# Substitutions in a minibinder against an aminomethyltransferase folding partner for folate

A phenylalanine in a loop near the target's C-terminus stands out at this site, with side chains from two binder helices gathered around it. The target is an aminomethyltransferase folate-binding domain-containing protein, and the design is a 68-residue minibinder. Every structure and effect on binding described here is computed by a predictive model rather than measured.

Target sequence: MAPCNYDAHSEREYFAIRRSAGLIDVTPLYKYEVTGPDAARFLARLWTRDITKLKPGRVAYGCMCDGDGMVLDDGTVACLAPERYRMTSSEAWLGWFEQHRRGYDVEIEDSTDRIAALALQGPLSREILRTVVDADLDSLRFFGLVACRLAGAEGWITRTGYTGDLGYELWVANADAVALYDAILEAGEEHGIQPIGLDALDVTRIEAGFVLQGIDYVSSRSCLIDARRSTPEDSGLGWTVNLDREGWIGREALLREREAGPKWNLVGLELDWAEIEELHAEYELPPHLAPSACREAVPVYLASGEQVGQATSSTWSPTLKRSLALAQVHRRHTSVGTKLQVEHTVEFERRRVTATVVERPFFDPPRKTSTPNFPPKTPA

Starting binder: GRWKFNWARMEVEDAIWDALEDGNSEEEVEEILVEAADEYFPYDDDDEEEEAEEFVEEMRERIKKYFS

The predicted pose of the binder on its target:
Amino acid sequence: MAPCNYDAHSEREYFAIRRSAGLIDVTPLYKYEVTGPDAARFLARLWTRDITKLKPGRVAYGCMCDGDGMVLDDGTVACLAPERYRMTSSEAWLGWFEQHRRGYDVEIEDSTDRIAALALQGPLSREILRTVVDADLDSLRFFGLVACRLAGAEGWITRTGYTGDLGYELWVANADAVALYDAILEAGEEHGIQPIGLDALDVTRIEAGFVLQGIDYVSSRSCLIDARRSTPEDSGLGWTVNLDREGWIGREALLREREAGPKWNLVGLELDWAEIEELHAEYELPPHLAPSACREAVPVYLASGEQVGQATSSTWSPTLKRSLALAQVHRRHTSVGTKLQVEHTVEFERRRVTATVVERPFFDPPRKTSTPNFPPKTPA
Amino acid sequence: GRWKFNWARMEVEDAIWDALEDGNSEEEVEEILVEAADEYFPYDDDDEEEEAEEFVEEMRERIKKYFS
Repeated sequence: MAPCNYDAHSEREYFAIRRSAGLIDVTPLYKYEVTGPDAARFLARLWTRDITKLKPGRVAYGCMCDGDGMVLDDGTVACLAPERYRMTSSEAWLGWFEQHRRGYDVEIEDSTDRIAALALQGPLSREILRTVVDADLDSLRFFGLVACRLAGAEGWITRTGYTGDLGYELWVANADAVALYDAILEAGEEHGIQPIGLDALDVTRIEAGFVLQGIDYVSSRSCLIDARRSTPEDSGLGWTVNLDREGWIGREALLREREAGPKWNLVGLELDWAEIEELHAEYELPPHLAPSACREAVPVYLASGEQVGQATSSTWSPTLKRSLALAQVHRRHTSVGTKLQVEHTVEFERRRVTATVVERPFFDPPRKTSTPNFPPKTPA
Repeated sequence: GRWKFNWARMEVEDAIWDALEDGNSEEEVEEILVEAADEYFPYDDDDEEEEAEEFVEEMRERIKKYFS
């Protein structure tokens, strides 16, 4: 499925995520085990978040910056136990870790091929997992993790995802992945579980307002020219950065950016569906948008015709009944309610539709972060 | 904005959760709630302030129920 065509299977998978649960193998994410007396200090030097404050049983989301304050990647760090961390990323970073390892008592293992990871995402994901894992899911907090048995295997469950709803990720040795996958499918059959692909996931992450490295921003490691590099503020990741914390890579550059004022921001756009319908009607076409997200960047303009940014990801949202985009836009034009023009191609002609700057995330249900139970009381 | 507000809620819940696991009294947990809310919520405008206050009151009710 190369072109942006409607695919009934992708739509069914999408609705499983939003109404029931979708199951996807996310093992290809890069994973690193970082262990030892200096593991937290080492990670805290590389990350925008203070990993020395990350407690066992918690996951942190953030990014890594180079010395110029430009984003290398975004991802998670999980604290599995004292002095024992697991990091995920979209790209391989072992060489970067080795470049900065000197002086730290730390061991670093690329565990990408040893650890399997599954994601079960959707409103029924907790219910499905009750018979598969032996963890207390009602007290597992947003971005929490716990060691447990998963279909009889040892592993970990995290309350994390890429869909913006209730969801879990399940971490086991590679040898145990198929048994776990099959057990989850069996447990979820009566709940409407579906195996899902990346196309459905891509729609849901846009609805949730989540950025994708290589699409919504480009790693500074991959940029051939400086103008394509992005800071956390440029990429909508500024909320992950605490400039008061000292001793991490990129901080001084980002302090200078704060003083000068950041130039860009990643914002949400809503495209005018009536205008899209009208454009398609001019060609005697129905207003079809692909059932999958579009990752081709298109220019964003002022009414004057001046280009002020680009829309980097876009999709129709069946749940919200809105045409949505993530866009990097010059910050002078990023106030909610601002009207912009986005390129929309119909029959090989480049046209423009009105888009309005809106808040991100677009989809933010309370069950994403709600935790039913506090910890059990200690009996008297 | 909205991202910082959502993350602030998580930080406050984490503080409460830790306090409960550590065996703190109801009074101690409520003090921790107030301190965490003051530390993490961005009181940048009236709408965010109101939303934060509603969250804090919701947490107070849950804490009270937990100890009742």

That phenylalanine is target F374, which meets binder helices 1 and 3. Helix 1 also runs past target W239 and the basic target residues R49, K55, R58 and R141. All substitutions are in the binder.

## Trial 1: Positions 17 and 65

This trial pairs W to F at position 17 with K to E at position 65. Binder W17, in helix 1, lies against target S139, R141, F374 and P375, while K65, in helix 3, has no lasting contact. Against the starting design, the predicted advantage goes to the variant, which becomes the current lead.

Binder F17 keeps those partners and adds target T371, which also gains a hydrogen bond from binder E13. Position 65 stays unengaged. The smaller ring may let the target loop settle closer, though neither substitution is tested alone.

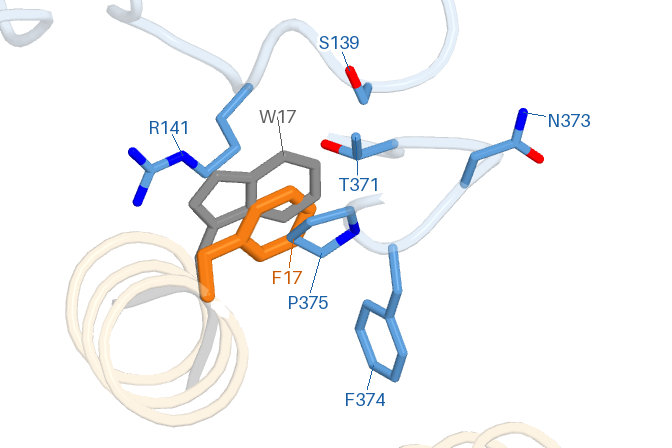
W to F at position 17, with the old side chain gray, the new one orange, and target residues including R141, T371 and F374 blue. The close-ups each come from a single predicted structure, whose polar contacts are dashed; a bond that most other predictions lack is treated as absent in the text.

## Trial 2: Positions 20 and 62

The substitutions are L to I at position 20 and R to I at position 62. Binder L20 touches target F374 and P375; binder R62 touches F374 and hydrogen-bonds to the target's T371 backbone. If both are introduced, binding is predicted to weaken, so the current lead stays.

Binder I20 has no steady partner, I62 meets only target P375, and E13 loses its hydrogen bond. Binder F17 and E21 also leave P375. Shorter reach and beta branching probably loosen the hold on this loop, but either substitution could be responsible.

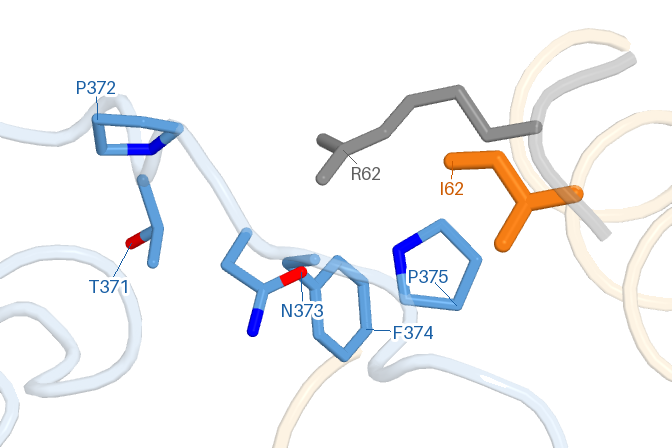
R to I at position 62, beside target T371, F374 and P375.

## Trial 3: Position 13

E to L at position 13 replaces the helix 1 glutamate that hydrogen-bonds to target T371. Carrying it, the binder is expected to attach about as firmly, and E13 is retained.

The leucine rests against target R141, so nonpolar contact may offset the missing hydrogen bond.

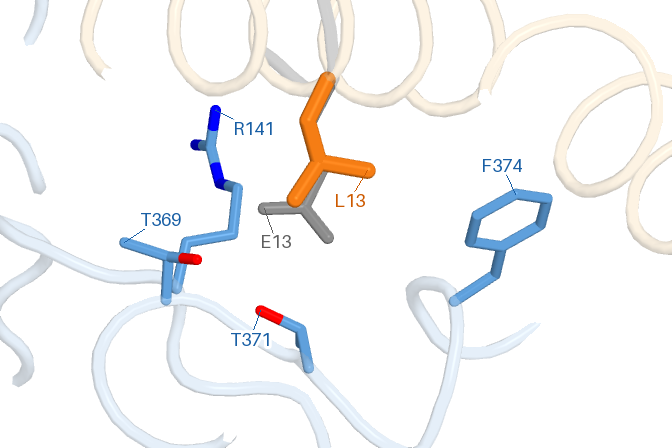
E to L at position 13, near target R141 and T371.

## Trial 4: Position 68

S to D at position 68 alters the binder's terminal residue, which only grazes target K377. In the model, the variant engages the target about as strongly as the current lead and is not adopted.

Aspartate also just brushes K377. The chain end may be too mobile to hold a salt bridge.

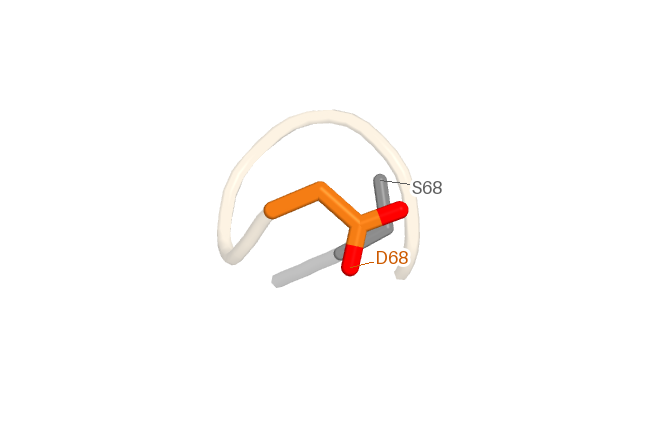
S to D at position 68, with no target residue near enough to draw.

## Trial 5: Position 14

D to M at position 14 replaces a helix 1 acid that forms salt bridges with target R58 and R141. The variant is predicted to bind less tightly than the current lead, so D14 stays.

Methionine still touches R58 but cannot pair with either arginine. Binder D18 picks up a salt bridge to R58, apparently too little to replace a well-placed carboxylate.

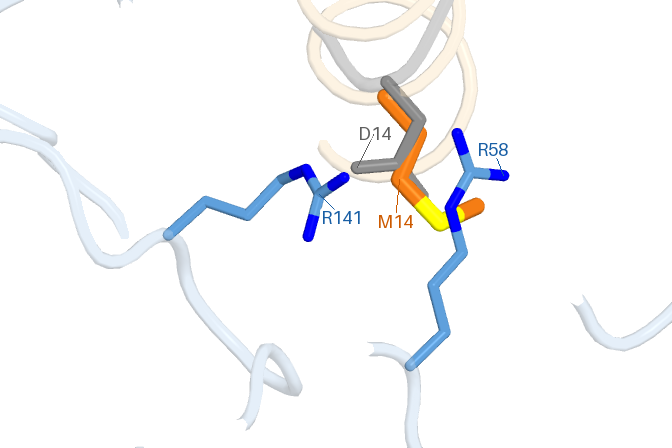
D to M at position 14, with target R58 and R141.

## Trial 6: Position 4

K to L at position 4 changes a residue lying against target W239, early in helix 1. Predicted binding is roughly a tie with the current lead, which stands.

Leucine keeps that contact, suggesting that either side chain's hydrocarbon suffices. Binder E48 also approaches the like-charged target E359, at no evident net cost.

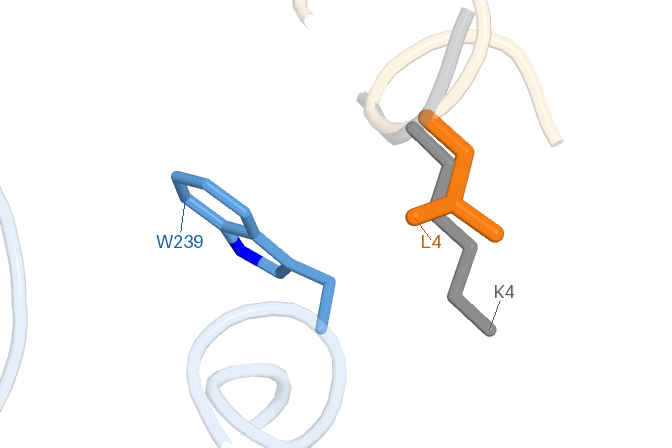
K to L at position 4, beside target W239.

## Trial 7: Positions 18 and 21

D to W at position 18 comes with E to Y at position 21, both late in helix 1. In the current lead, D18 forms salt bridges with target K55 and R141, and E21 touches target P375. With both introduced, predicted binding weakens sharply, and the pair is dropped.

The model cannot place this binder reliably, so its contacts are unknown. Trading acids for bulky rings beside a basic patch plausibly costs attraction and causes crowding, but the two effects cannot be assigned to either substitution alone.

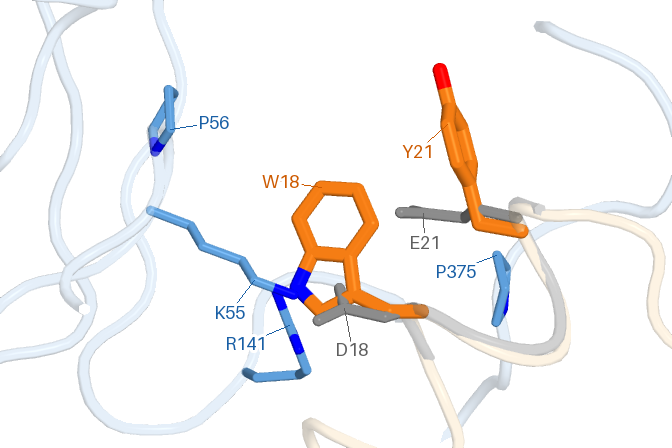
D to W at position 18 and E to Y at position 21, with target K55, R141 and P375.

## Trial 8: Position 6

N to E at position 6 replaces a helix 1 amide that hydrogen-bonds to target D364. Carrying glutamate, the binder is predicted to attach far more firmly, and it becomes the current lead.

Binder E6 forms a salt bridge with target K368 and lies against target F142 and T369. Its added reach and charge seem to outweigh any repulsion from nearby D364.

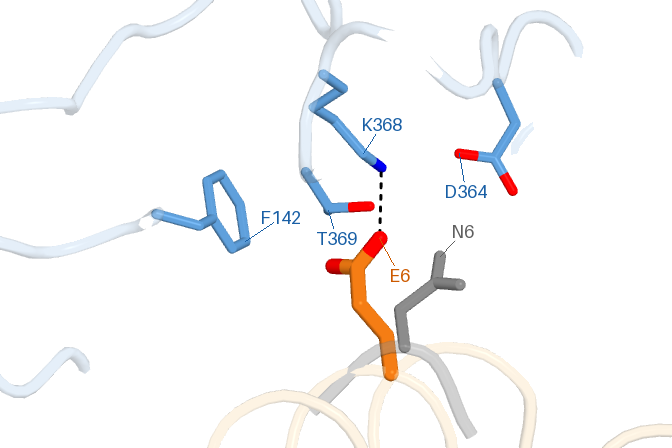
N to E at position 6, among target F142, D364, K368 and T369.

## Trial 9: Position 59

M to Q at position 59 changes a helix 3 residue resting on target F374. The modelled variant engages the target about as strongly as the current lead, which keeps M59.

Glutamine only skims the ring, and binder F17 loses touch with target T371. Both contacts therefore seem to contribute little.

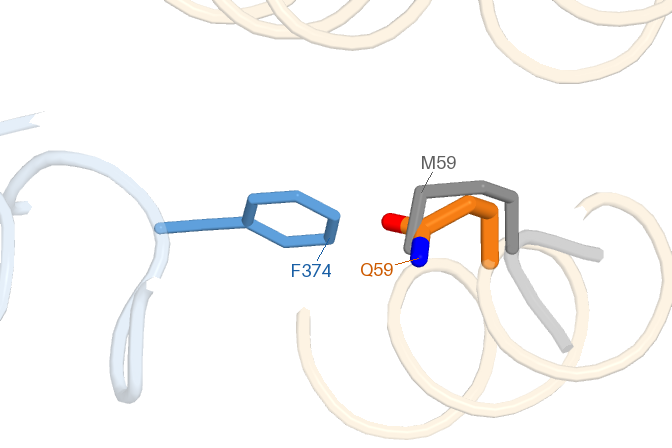
M to Q at position 59, beside target F374.

## Trial 10: Position 7

W to D at position 7 replaces a large helix 1 ring that contacts target R49, A60, Y61, F143 and W239. By prediction, the variant should bind more tightly than the current lead, and it takes over that role.

Binder D7 still touches W239 and now forms a salt bridge with R49. Pairing with the arginine appears to be worth more here than the tryptophan's broad contact.

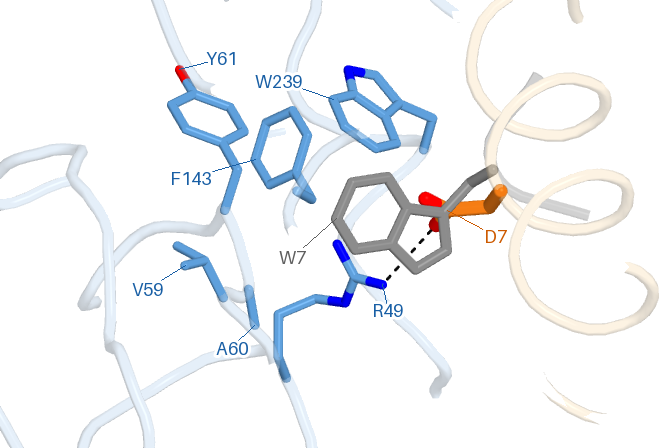
W to D at position 7, with target residues including R49, F143 and W239.

## Trial 11: Position 3

W to T at position 3 replaces a ring seated among target G209, F210, W239, R360 and P361. The predicted advantage goes to the current lead, so W3 stays.

Threonine touches and hydrogen-bonds to W239 alone, and binder F17 leaves target S139. A small polar residue probably leaves too much of this surface uncovered.

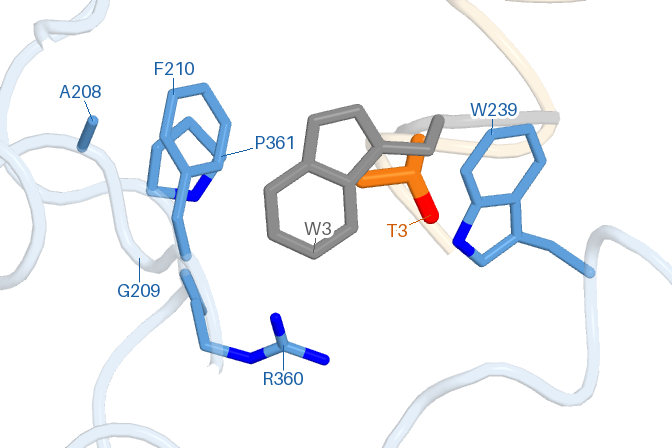
W to T at position 3, with target F210, W239, R360 and P361.

## Trial 12: Position 6

E to N at position 6 restores the starting residue in place of the glutamate that contacts target F142, K368 and T369. If it is introduced, binding is expected to weaken, and E6 is kept.

The hydrogen bond to target D364 returns, as does one from binder W3 to the target's R360 backbone, while binder F17 leaves target S139. These bonds apparently cannot replace the glutamate's salt bridge and packing.

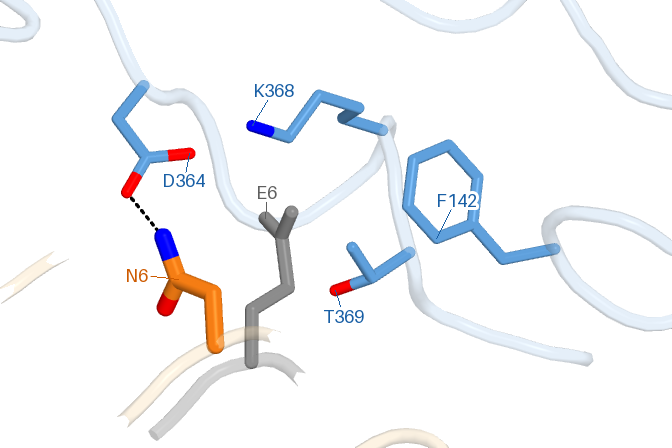
E to N at position 6, near target D364, K368 and T369.

## Trial 13: Positions 7 and 13

D to Q at position 7 accompanies E to D at position 13. Binder D7 pairs with target R49 and touches W239; binder E13 touches target R141 and hydrogen-bonds to T371. Carrying both substitutions, the binder is predicted to attach less firmly, and neither is kept.

Binder Q7 retains only W239, and the shorter D13 scarcely reaches its partners. Binder R2 and F17 lose target P361 and S139, respectively. Lost charge, lost reach or both could explain the result.

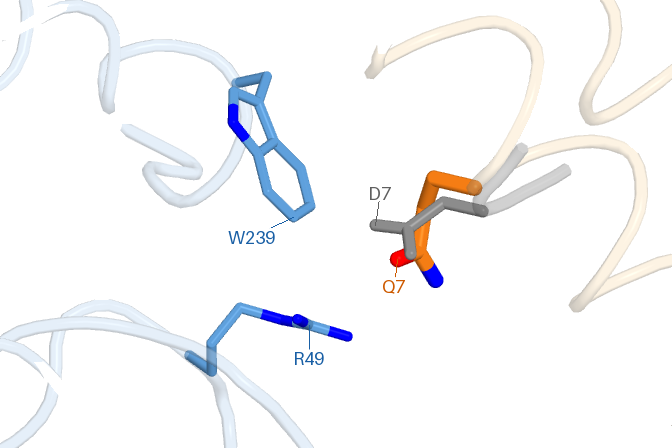
D to Q at position 7, with target R49 and W239.

## Trial 14: Position 7

D to F at position 7 puts a ring where aspartate meets target R49 and W239. In the model, the variant engages the target less strongly than the current lead and is set aside.

Phenylalanine touches both residues without a salt bridge, which may account for part of the cost. Binder W3 also loses target G209, and binder F17 loses target S139.

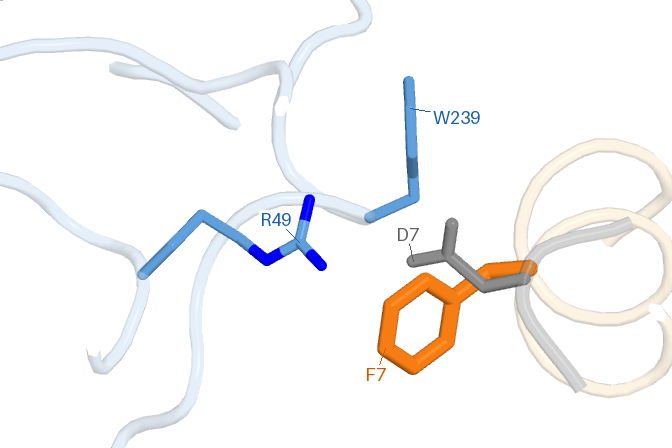
D to F at position 7, with target R49 and W239.

## Trial 15: Positions 3 and 7

W to F at position 3 joins D to Y at position 7. Binder W3 contacts target G209, F210, W239, R360 and P361, while D7 meets target R49 and W239. The variant is predicted to bind about as well as the current lead, which stays.

Binder F3 keeps all the tryptophan's partners, Y7 rests against target R49 and W239, and binder R2 gains target E359. The contacts do not clearly explain why losing the salt bridge is tolerated here, and neither substitution is isolated.

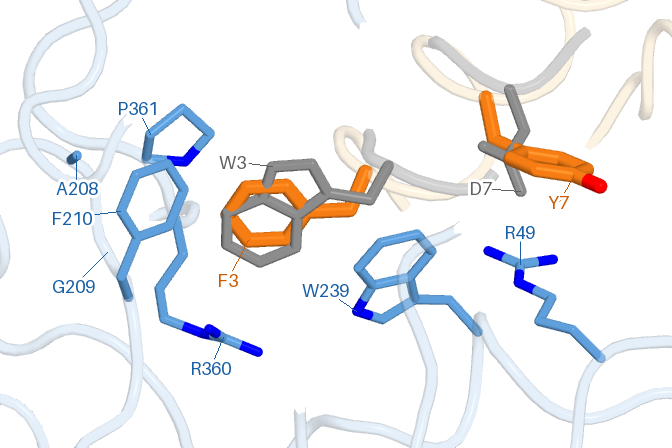
W to F at position 3 and D to Y at position 7, with target R49, F210 and W239.

## What the target wants from a binder

The best design is the lead from trial 10, predicted to bind far better than the start, with a confidently modelled interface. It carries N to E at position 6, W to D at position 7, W to F at position 17 and K to E at position 65.

Final binder: GRWKFEDARMEVEDAIFDALEDGNSEEEVEEILVEAADEYFPYDDDDEEEEAEEFVEEMRERIKEYFS

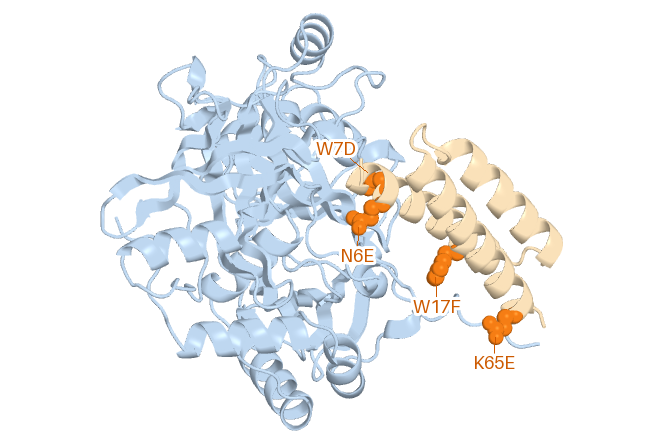
The final complex, with the target pale blue, the binder pale orange and side chains that differ from the start as orange spheres.

The predictions favor acids along binder helix 1 facing the target's basic residues: glutamate at position 6 for K368, aspartate at 7 for R49, and aspartate at 14 for R58 and R141. They also favor an aromatic at position 3 against target F210 and W239. Phenylalanine serves there alongside tyrosine at 7, so the acid at 7 is not indispensable. Around target F374, the favored design uses the nonpolar binder residues I16, F17, L20 and I63, with R62 and Y66 adding packing and hydrogen bonds to the loop. Positions 4, 13, 59 and 68 tolerate the single substitutions tried.

The predictions argue against threonine at 3, asparagine at 6, tryptophan or phenylalanine alone at 7, and methionine at 14. They also disfavor three pairs: isoleucines at 20 and 62, glutamine at 7 with aspartate at 13, and above all bulky aromatics replacing the acids at 18 and 21.